User: The target is a DUF2247 domain-containing protein from Bacillaceae, possibly just one domain of it: MNQGAVVWQFEKRKWRFGILAYLKMKHLDDFGELLNKVTEVYADFNYPEDMNSLINYLPPKDGYNPSQYSKDENLVRLINIFNDFLNKEQQNLQNDMTL

The starting design is a 92-residue minibinder: MDEEEEEEYDEEDKVFLRLMRRFHESIVDLIREVKERGDTSKIEEVEEAIPRFARMFRRLIEYVDNPELKEKLSEKLDRDVKELEEKLEELR

Predicted complex (target, then binder):
């Protein structure tokens, strides 16, 4: 009955997912560019906390130390987190988010 | 853009078209809900959603490789934003 505000917040979450999934398709072979675009989406959606782990200028929460790893290793780590995030979002948002 | 023309595009362009259509339809649905319920608290959500739609798709169009499609989408975005703004003014 009082689903209007919840539905719209959920719809905006679907928007975020759709944009991120599209960007992944466009930047499959350029992890650095992909992560730059993910950071732009983060800002566009007013810095949602559930994306903080995807953002390379924010400190990792799990004790990971980027200075102990190569630039490529740090990129692969963030891409793995991003792929996990998208998989979880797809499950949370159900099948109607097919692109 | 019609559905027949959309089916001729590559997969990435089809995803873009579907996404743009979905965002547009979502805002139209939100406007209709506000109109039917008279819920003025959601007018602010429409006021925020339209410029977000415009800003995001203006940026995404830059990634479209097909120059003919890019131009068509830019023109469609302008028309869609104008239509949505007109619908919003009807709520006020």
């Amino acid at each position: 009955m009082n689903q209007g505000a919840v539905v719209w917040q959920f719809e905006k979450r679907k928007w975020r997912f759709g944009i991120l999934a599209y960007l992944k398709m466009k930047h499959l072979d350029d992890f650095g560019e992909l992560l730059n675009k993910v950071t732009e989406v983060y800002a566009d959606f007013n810095y949602p906390e559930d994306m903080n782990s995807l953002i390379n200028y924010l400190p990792p929460k799990d004790g990971y130390n980027p200075s102990q790893y190569s630039k490529d290793e740090n990129l692969v780590r963030l891409i793995n987190i991003f792929n996990d995030f998208l998989n979880k979002e797809q499950q949370n948002l159900q099948n109607d988010m097919t692109l | 853009m019609d559905e027949e023309e959309e089916e001729e595009y590559d997969e990435e362009d089809k995803v873009f078209l579907r996404l743009m259509r979905r965002f547009h339809e979502s805002i139209v649905d939100l406007i209709r809900e506000v109109k039917e319920r008279g819920d003025t608290s959601k007018i602010e959500e429409v006021e925020e959603a339209i410029p977000r739609f415009a800003r995001m798709f203006r940026r995404l169009i830059e990634y479209v490789d097909n120059p003919e499609l890019k131009e068509k989408l830019s023109e469609k975005l302008d028309r869609d934003v104008k239509e949505l703004e007109e619908k919003l003014e009807e709520l006020r």

How does it sit on the target?

Expert: All structures and changes in binding here are computed, not measured. The binder lays two helices against a largely helical surface. From the first, Val15 and Phe16 meet target Tyr22, while Phe23, Ser26 and Ile27 cover target Trp15. From the second, Glu45 and Ala49 touch target Trp8, and Met56 and Leu60 reach target Ile19. Salt bridges line the edges.

User: In the first trial, does V15T+I27N+E33R+E45D tend to improve or spoil binding?

Expert: It is predicted to spoil it badly. No reliable bound arrangement emerges. Binder Val15 originally rests against target Tyr22, Met25 and Leu99, and binder Ile27 against Trp15. Making both polar plausibly weakens that hydrophobic seam, but the simultaneous changes at 33 and 45 prevent assigning blame.

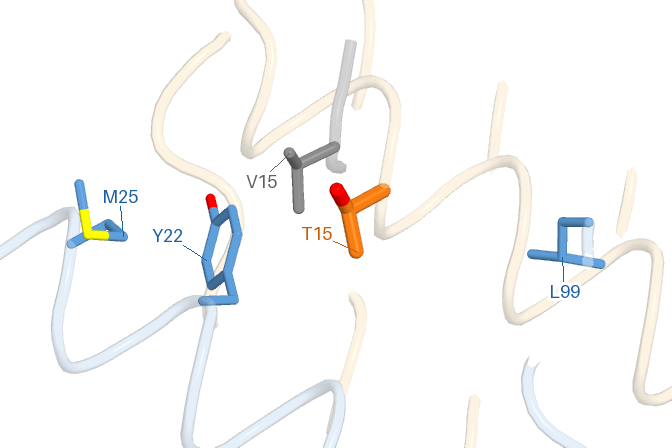
V15T is shown by target Tyr22, Met25 and Leu99, with the old side chain gray, the new one orange and target residues blue. Each close-up shows one of several predicted models, with close polar atoms joined by dashes; the text goes by what most predictions agree on, which may be fewer bonds.

User: What's the effect of D2E+F16V+R18L+Y63D?

Expert: Neutral, by prediction. Binder Val16 still touches target Tyr22, and positions 2 and 18 have little contact to lose. Binder Asp63 gives up the tyrosine's packing on target Leu23 and Lys37, but forms a salt bridge to Lys37 and a hydrogen bond to His27, perhaps an even trade. The starting design remains the running best.

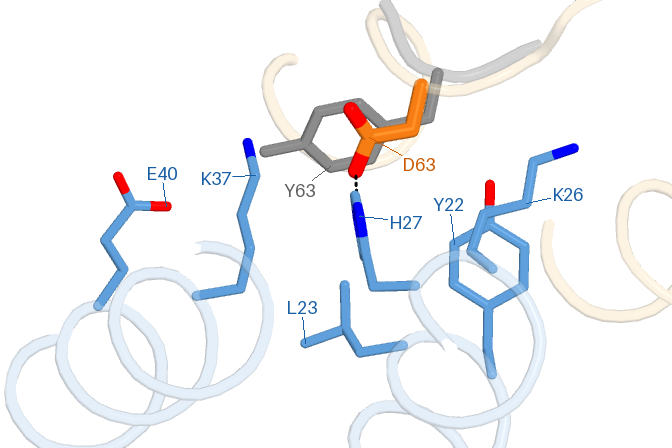
Y63D is shown with target Leu23, Lys26, His27 and Lys37.

User: Would S26T+K42R be worth keeping?

Expert: No, predicted binding declines sharply. Binder Thr26 keeps serine's contacts with target Glu11 and Trp15 and adds Trp8. Binder Arg42 only grazes the target, where lysine lay against Gly4 and Ala5, and binder Phe23 loses target Ile19. These shifts don't readily explain so large a drop.

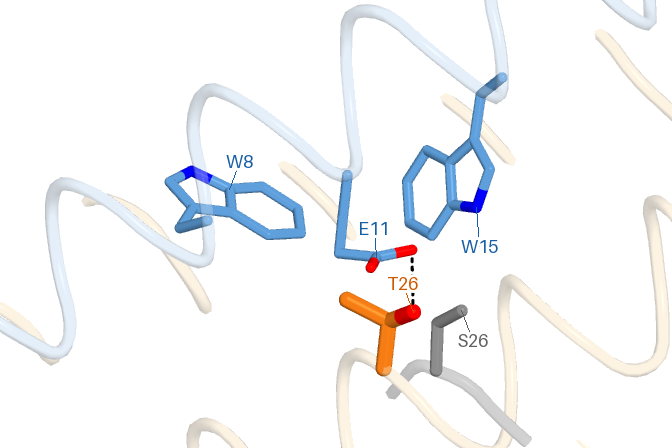
S26T is shown with target Trp8, Glu11 and Trp15.

User: With K42R alone, would binding suffer?

Expert: No, it is expected to hold roughly steady. Binder Arg42 touches target Gly4 and Ala5 as lysine does, adding a hydrogen bond to the Gly4 backbone. That suggests the previous drop comes from S26T in that setting, or from the pairing. The running best is unchanged.

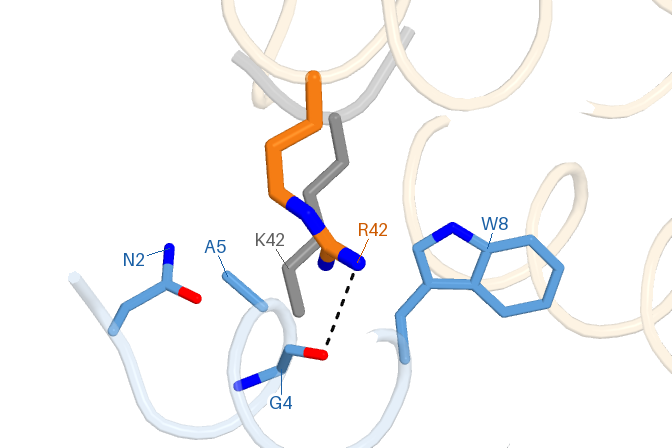
K42R is shown with target Gly4, Ala5 and Trp8.

User: Is E45R worth pursuing?

Expert: No, it is predicted to bind far worse. Binder Glu45 lies against target Trp8, whereas with arginine the binder finds no convincing placement. Target Lys12 is nearby, so turning a negative side chain into a long positive one may introduce repulsion or crowding.

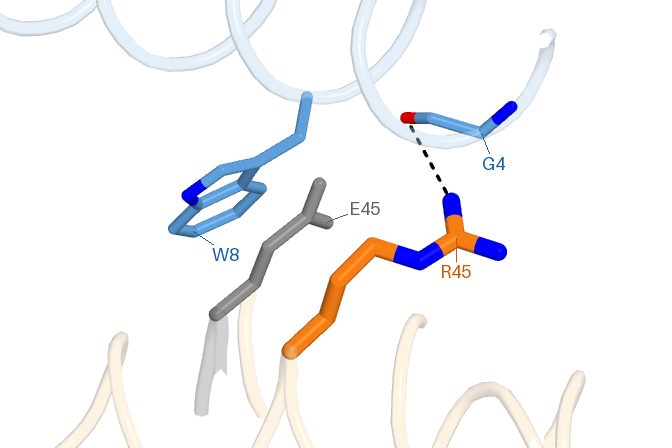
E45R is shown with target Gly4 and Trp8.

User: Up, down or flat: binding after M56L+Y63D?

Expert: Up, in the prediction. Binder Leu56 retains methionine's packing on target Asp44 and Phe45, though not Ile19. Binder Asp63 trades aromatic packing for a salt bridge to target Lys37 and keeps the backbone hydrogen bond to Lys26, despite sitting near the target's negative Glu33. Neither replacement is tested alone, so the credit belongs to the pair. Both enter the running best.

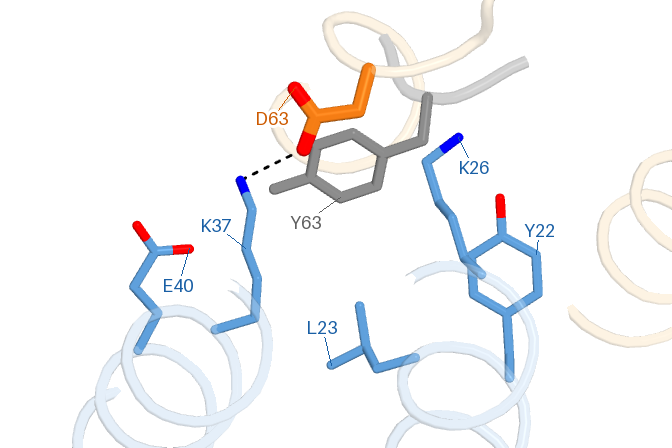
Y63D is shown with target Leu23, Lys26, Lys37 and Glu40.

User: Does F23Y+R37H tend to help or harm binding?

Expert: It seems to do neither in the predictions. Binder Tyr23 covers target Trp15 and Ile19 just as phenylalanine does, so the added hydroxyl appears tolerated. Binder position 37 has no lasting target contact either way. Neither replacement is kept.

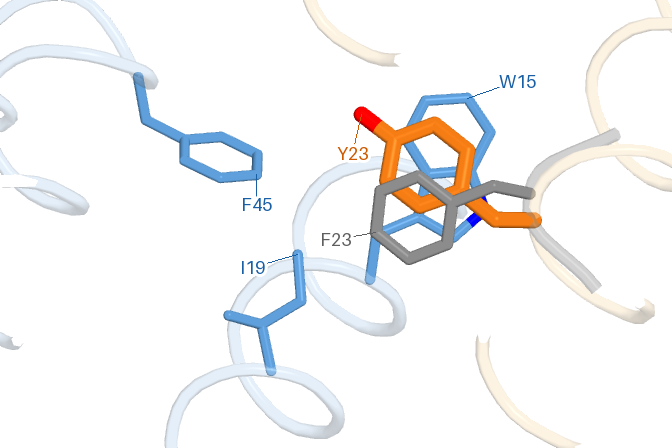
F23Y is shown with target Trp15, Ile19 and Phe45.

User: What is the effect of E12K+L56A?

Expert: Negative, as modelled. Binder Lys12 loses glutamate's salt bridge to target Lys26 and puts a like charge beside it. Binder Ala56 only brushes target Ile19 and Asp44, giving up leucine's contact with Phe45. Either the charge reversal or the underfilled space could be responsible.

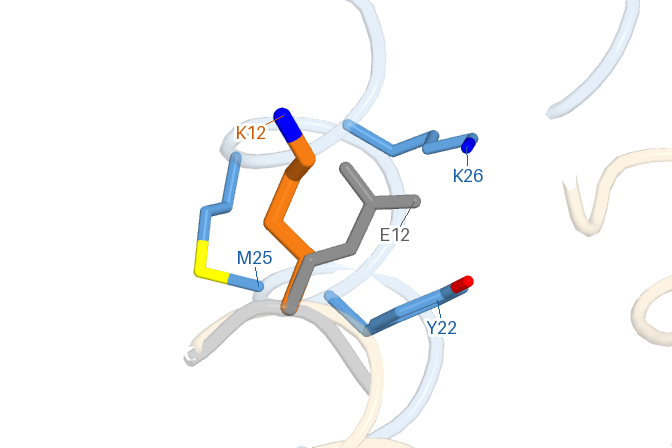
E12K is shown with target Tyr22, Met25 and Lys26.

User: If E12D+K42L+A49Y+R59Y were adopted, would it be worth keeping?

Expert: No, computed binding declines. Binder Asp12 preserves the salt bridge to target Lys26 but no longer packs on Tyr22. Binder Leu42 adds contact with target Ala5, and Tyr49 with target Lys12. Binder Tyr59, however, forfeits arginine's salt bridges to target Glu40 and Asp44, a plausible cost that this trial cannot isolate.

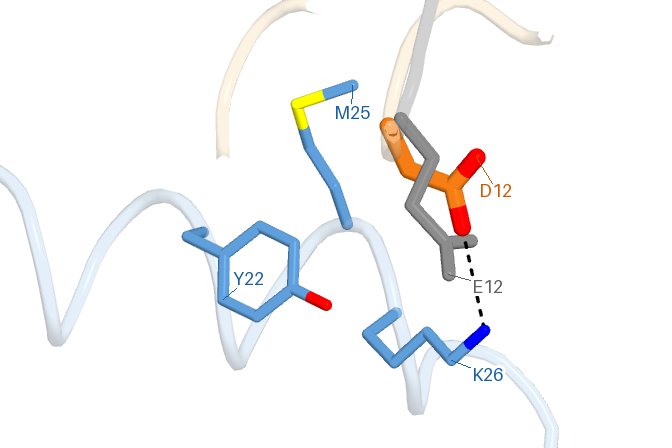
E12D is shown with target Tyr22, Met25 and Lys26.

User: Would binding suffer with L84M?

Expert: No, it is predicted to stay about level. Binder position 84 lies in the third helix, and neither leucine nor methionine holds a contact with the target. Some interface contacts shift elsewhere without a clear net effect, and Leu84 stays.

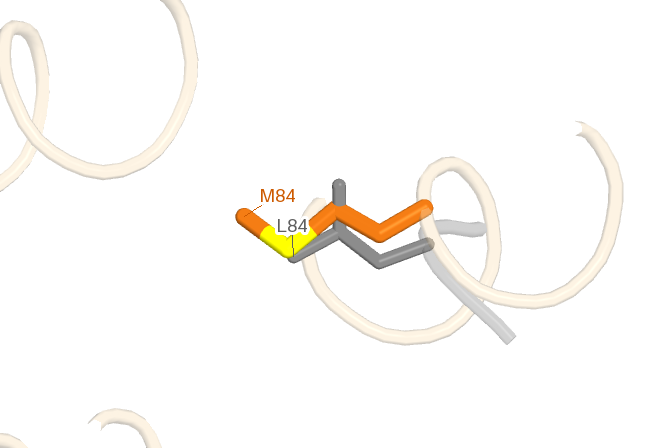
L84M is shown with no target residue close enough to draw.

User: Is the F16Y+R55F variant worth pursuing?

Expert: No, its predicted binding is much worse. Binder Tyr16 keeps the packing on target Tyr22 and adds a hydrogen bond to it. Binder Phe55 scarcely reaches target Asp44, with which arginine forms a salt bridge. Losing that charge pair is the likelier cause, though the replacements are not separated.

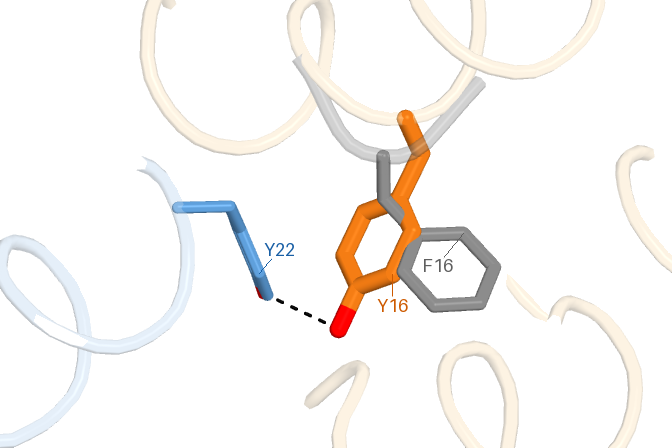
F16Y is shown with target Tyr22.

User: Up, down or flat after F23K+I27V+E45F+R59N?

Expert: Far down, by prediction. No dependable complex emerges. Binder Lys23 brings a charge to the position covering target Trp15 and Ile19, and Val27 shortens another Trp15 partner. The binder also loses its acid beside target Trp8 and its arginine facing Glu40 and Asp44. Any of these could contribute.

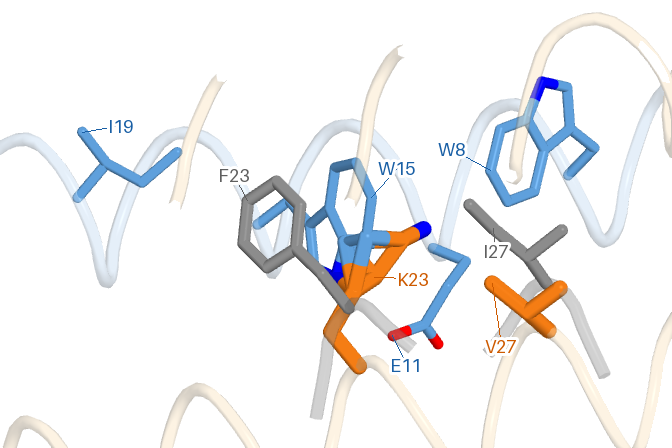
F23K+I27V is shown with target Trp8, Glu11, Trp15 and Ile19.

User: Does E33I tend to improve or spoil binding?

Expert: It is expected to spoil it. Binder Ile33 packs on target Gly4, which glutamate hardly reaches. Elsewhere, binder Phe23 loses target Ile19 while binder Ile27 and Glu45 gain contacts with Trp8. The binder may be settling differently, but the contacts give no clear reason for the decline.

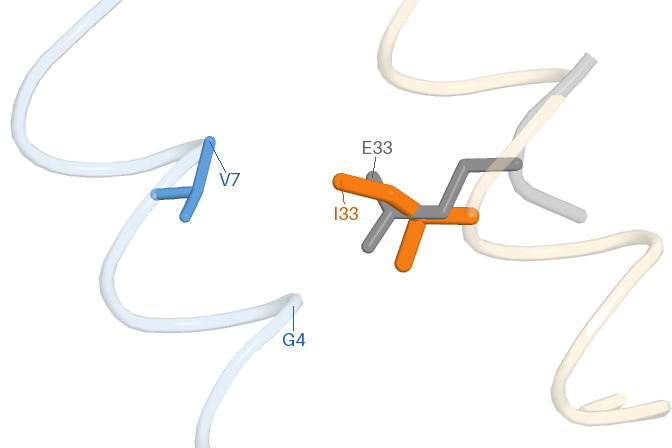
E33I is shown with target Gly4 and Val7.

User: What's the effect of L56Y?

Expert: Negative, and the predicted loss is large. Binder Tyr56 touches target Ile19 and Asp44 and hydrogen bonds to the Asp44 backbone, but loses leucine's packing on Phe45. Since methionine and leucine both reach Phe45, the site probably suits a medium aliphatic chain better than a rigid ring with a polar tip.

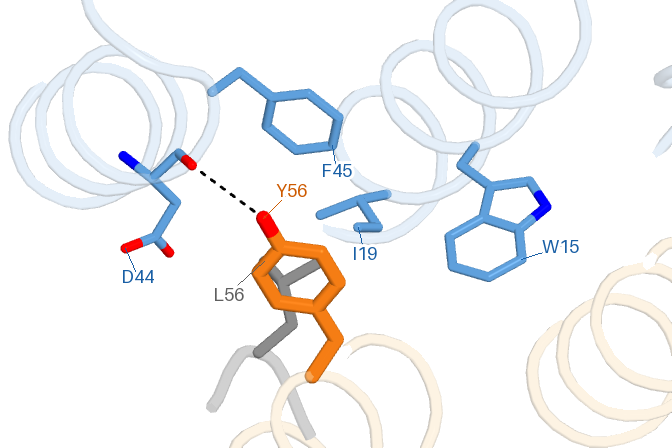
L56Y is shown with target Trp15, Ile19, Asp44 and Phe45.

User: Would E12T+F23M+S26T+E45D be worth adopting?

Expert: Yes, predicted binding improves. Binder Thr12 still packs on target Tyr22 and Lys26, without the salt bridge. Binder Met23 maintains contact with target Trp15 and Ile19, and Asp45 with Trp8. Binder Thr26 adds packing on target Trp8 and keeps the hydrogen bond to Trp15, though not to Glu11. Binder Leu30 and Glu33 now also engage target Val6.

S26T and E45D each appeared in an earlier losing combination, so their neighbors seem to matter. Flexible Met23 might accommodate the threonine, but no replacement can be singled out. All four join the running best.

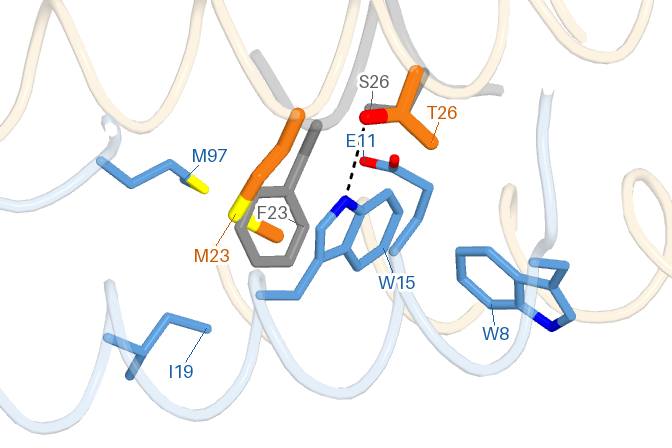
F23M+S26T is shown with target Trp8, Glu11, Trp15 and Ile19.

User: If R52L were made, would binding suffer?

Expert: No, it is predicted to improve. Binder Arg52 packs on target Lys12, Trp15 and Phe45 and hydrogen bonds to the Asp44 backbone, but holds its positive charge near Lys12. Leucine gives up the hydrogen bond, keeps the packing and extends it to Trp8 and Asp44. Removing the repulsion while filling an aromatic-lined site likely explains the gain. Leu52 enters the running best.

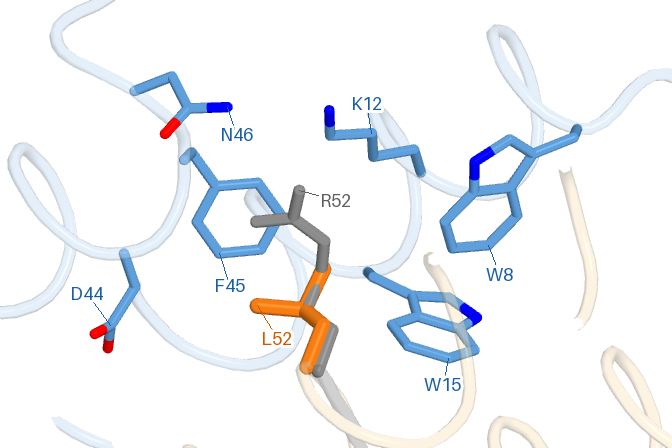
R52L is shown with target Trp8, Lys12, Trp15, Asp44 and Phe45.

User: Which design comes out best overall?

Expert: The one carrying E12T+F23M+S26T+E45D+R52L+M56L+Y63D, which is predicted to bind far better than the start, with a confidently modelled interface: MDEEEEEEYDETDKVFLRLMRRMHETIVDLIREVKERGDTSKIEDVEEAIPLFARLFRRLIEDVDNPELKEKLSEKLDRDVKELEEKLEELR

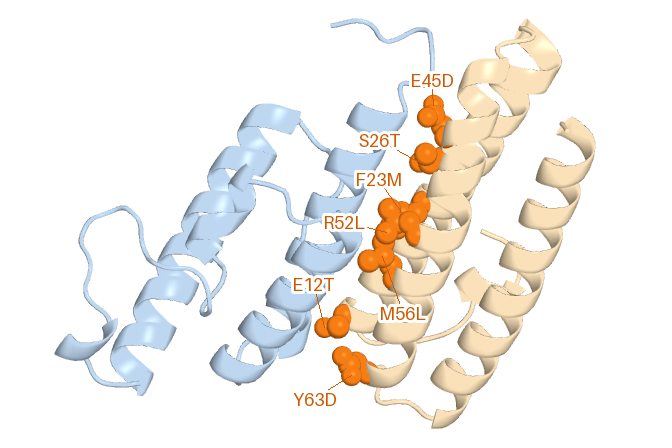
The whole final complex is shown with the target pale blue, the binder pale orange and side chains that differ from the start as orange spheres.

User: What does this target want from a binder?

Expert: The predictions favor a mostly nonpolar center over target Trp8, Trp15, Ile19 and Phe45. Binder Met23, Ile27 and Leu30 supply it from one helix, with small Thr26 hydrogen bonding to target Glu11 and Trp15 in the final design. Leu52 and Leu56 supply it from the other, and leucine over arginine at 52 is the one gain traced to a single replacement. Binder Val15, Phe16 and Leu60 extend the packing to target Tyr22.

At the edges, they favor complementary charges: binder Arg55 and Arg59 facing the target's acidic Glu40 and Asp44 patch, binder Asp63 and Asp65 facing target Lys37 and Lys26, and an acid at binder position 45 beside target Trp8.

They most clearly disfavor arginine at binder position 45, tyrosine at 56 and isoleucine at 33. With less certainty, because these come in groups, they argue against lysine at 12 or 23, asparagine at 27, alanine at 56, and removing either arginine opposite target Asp44. An added hydrogen bond or hydrophobic contact does not by itself ensure better predicted binding.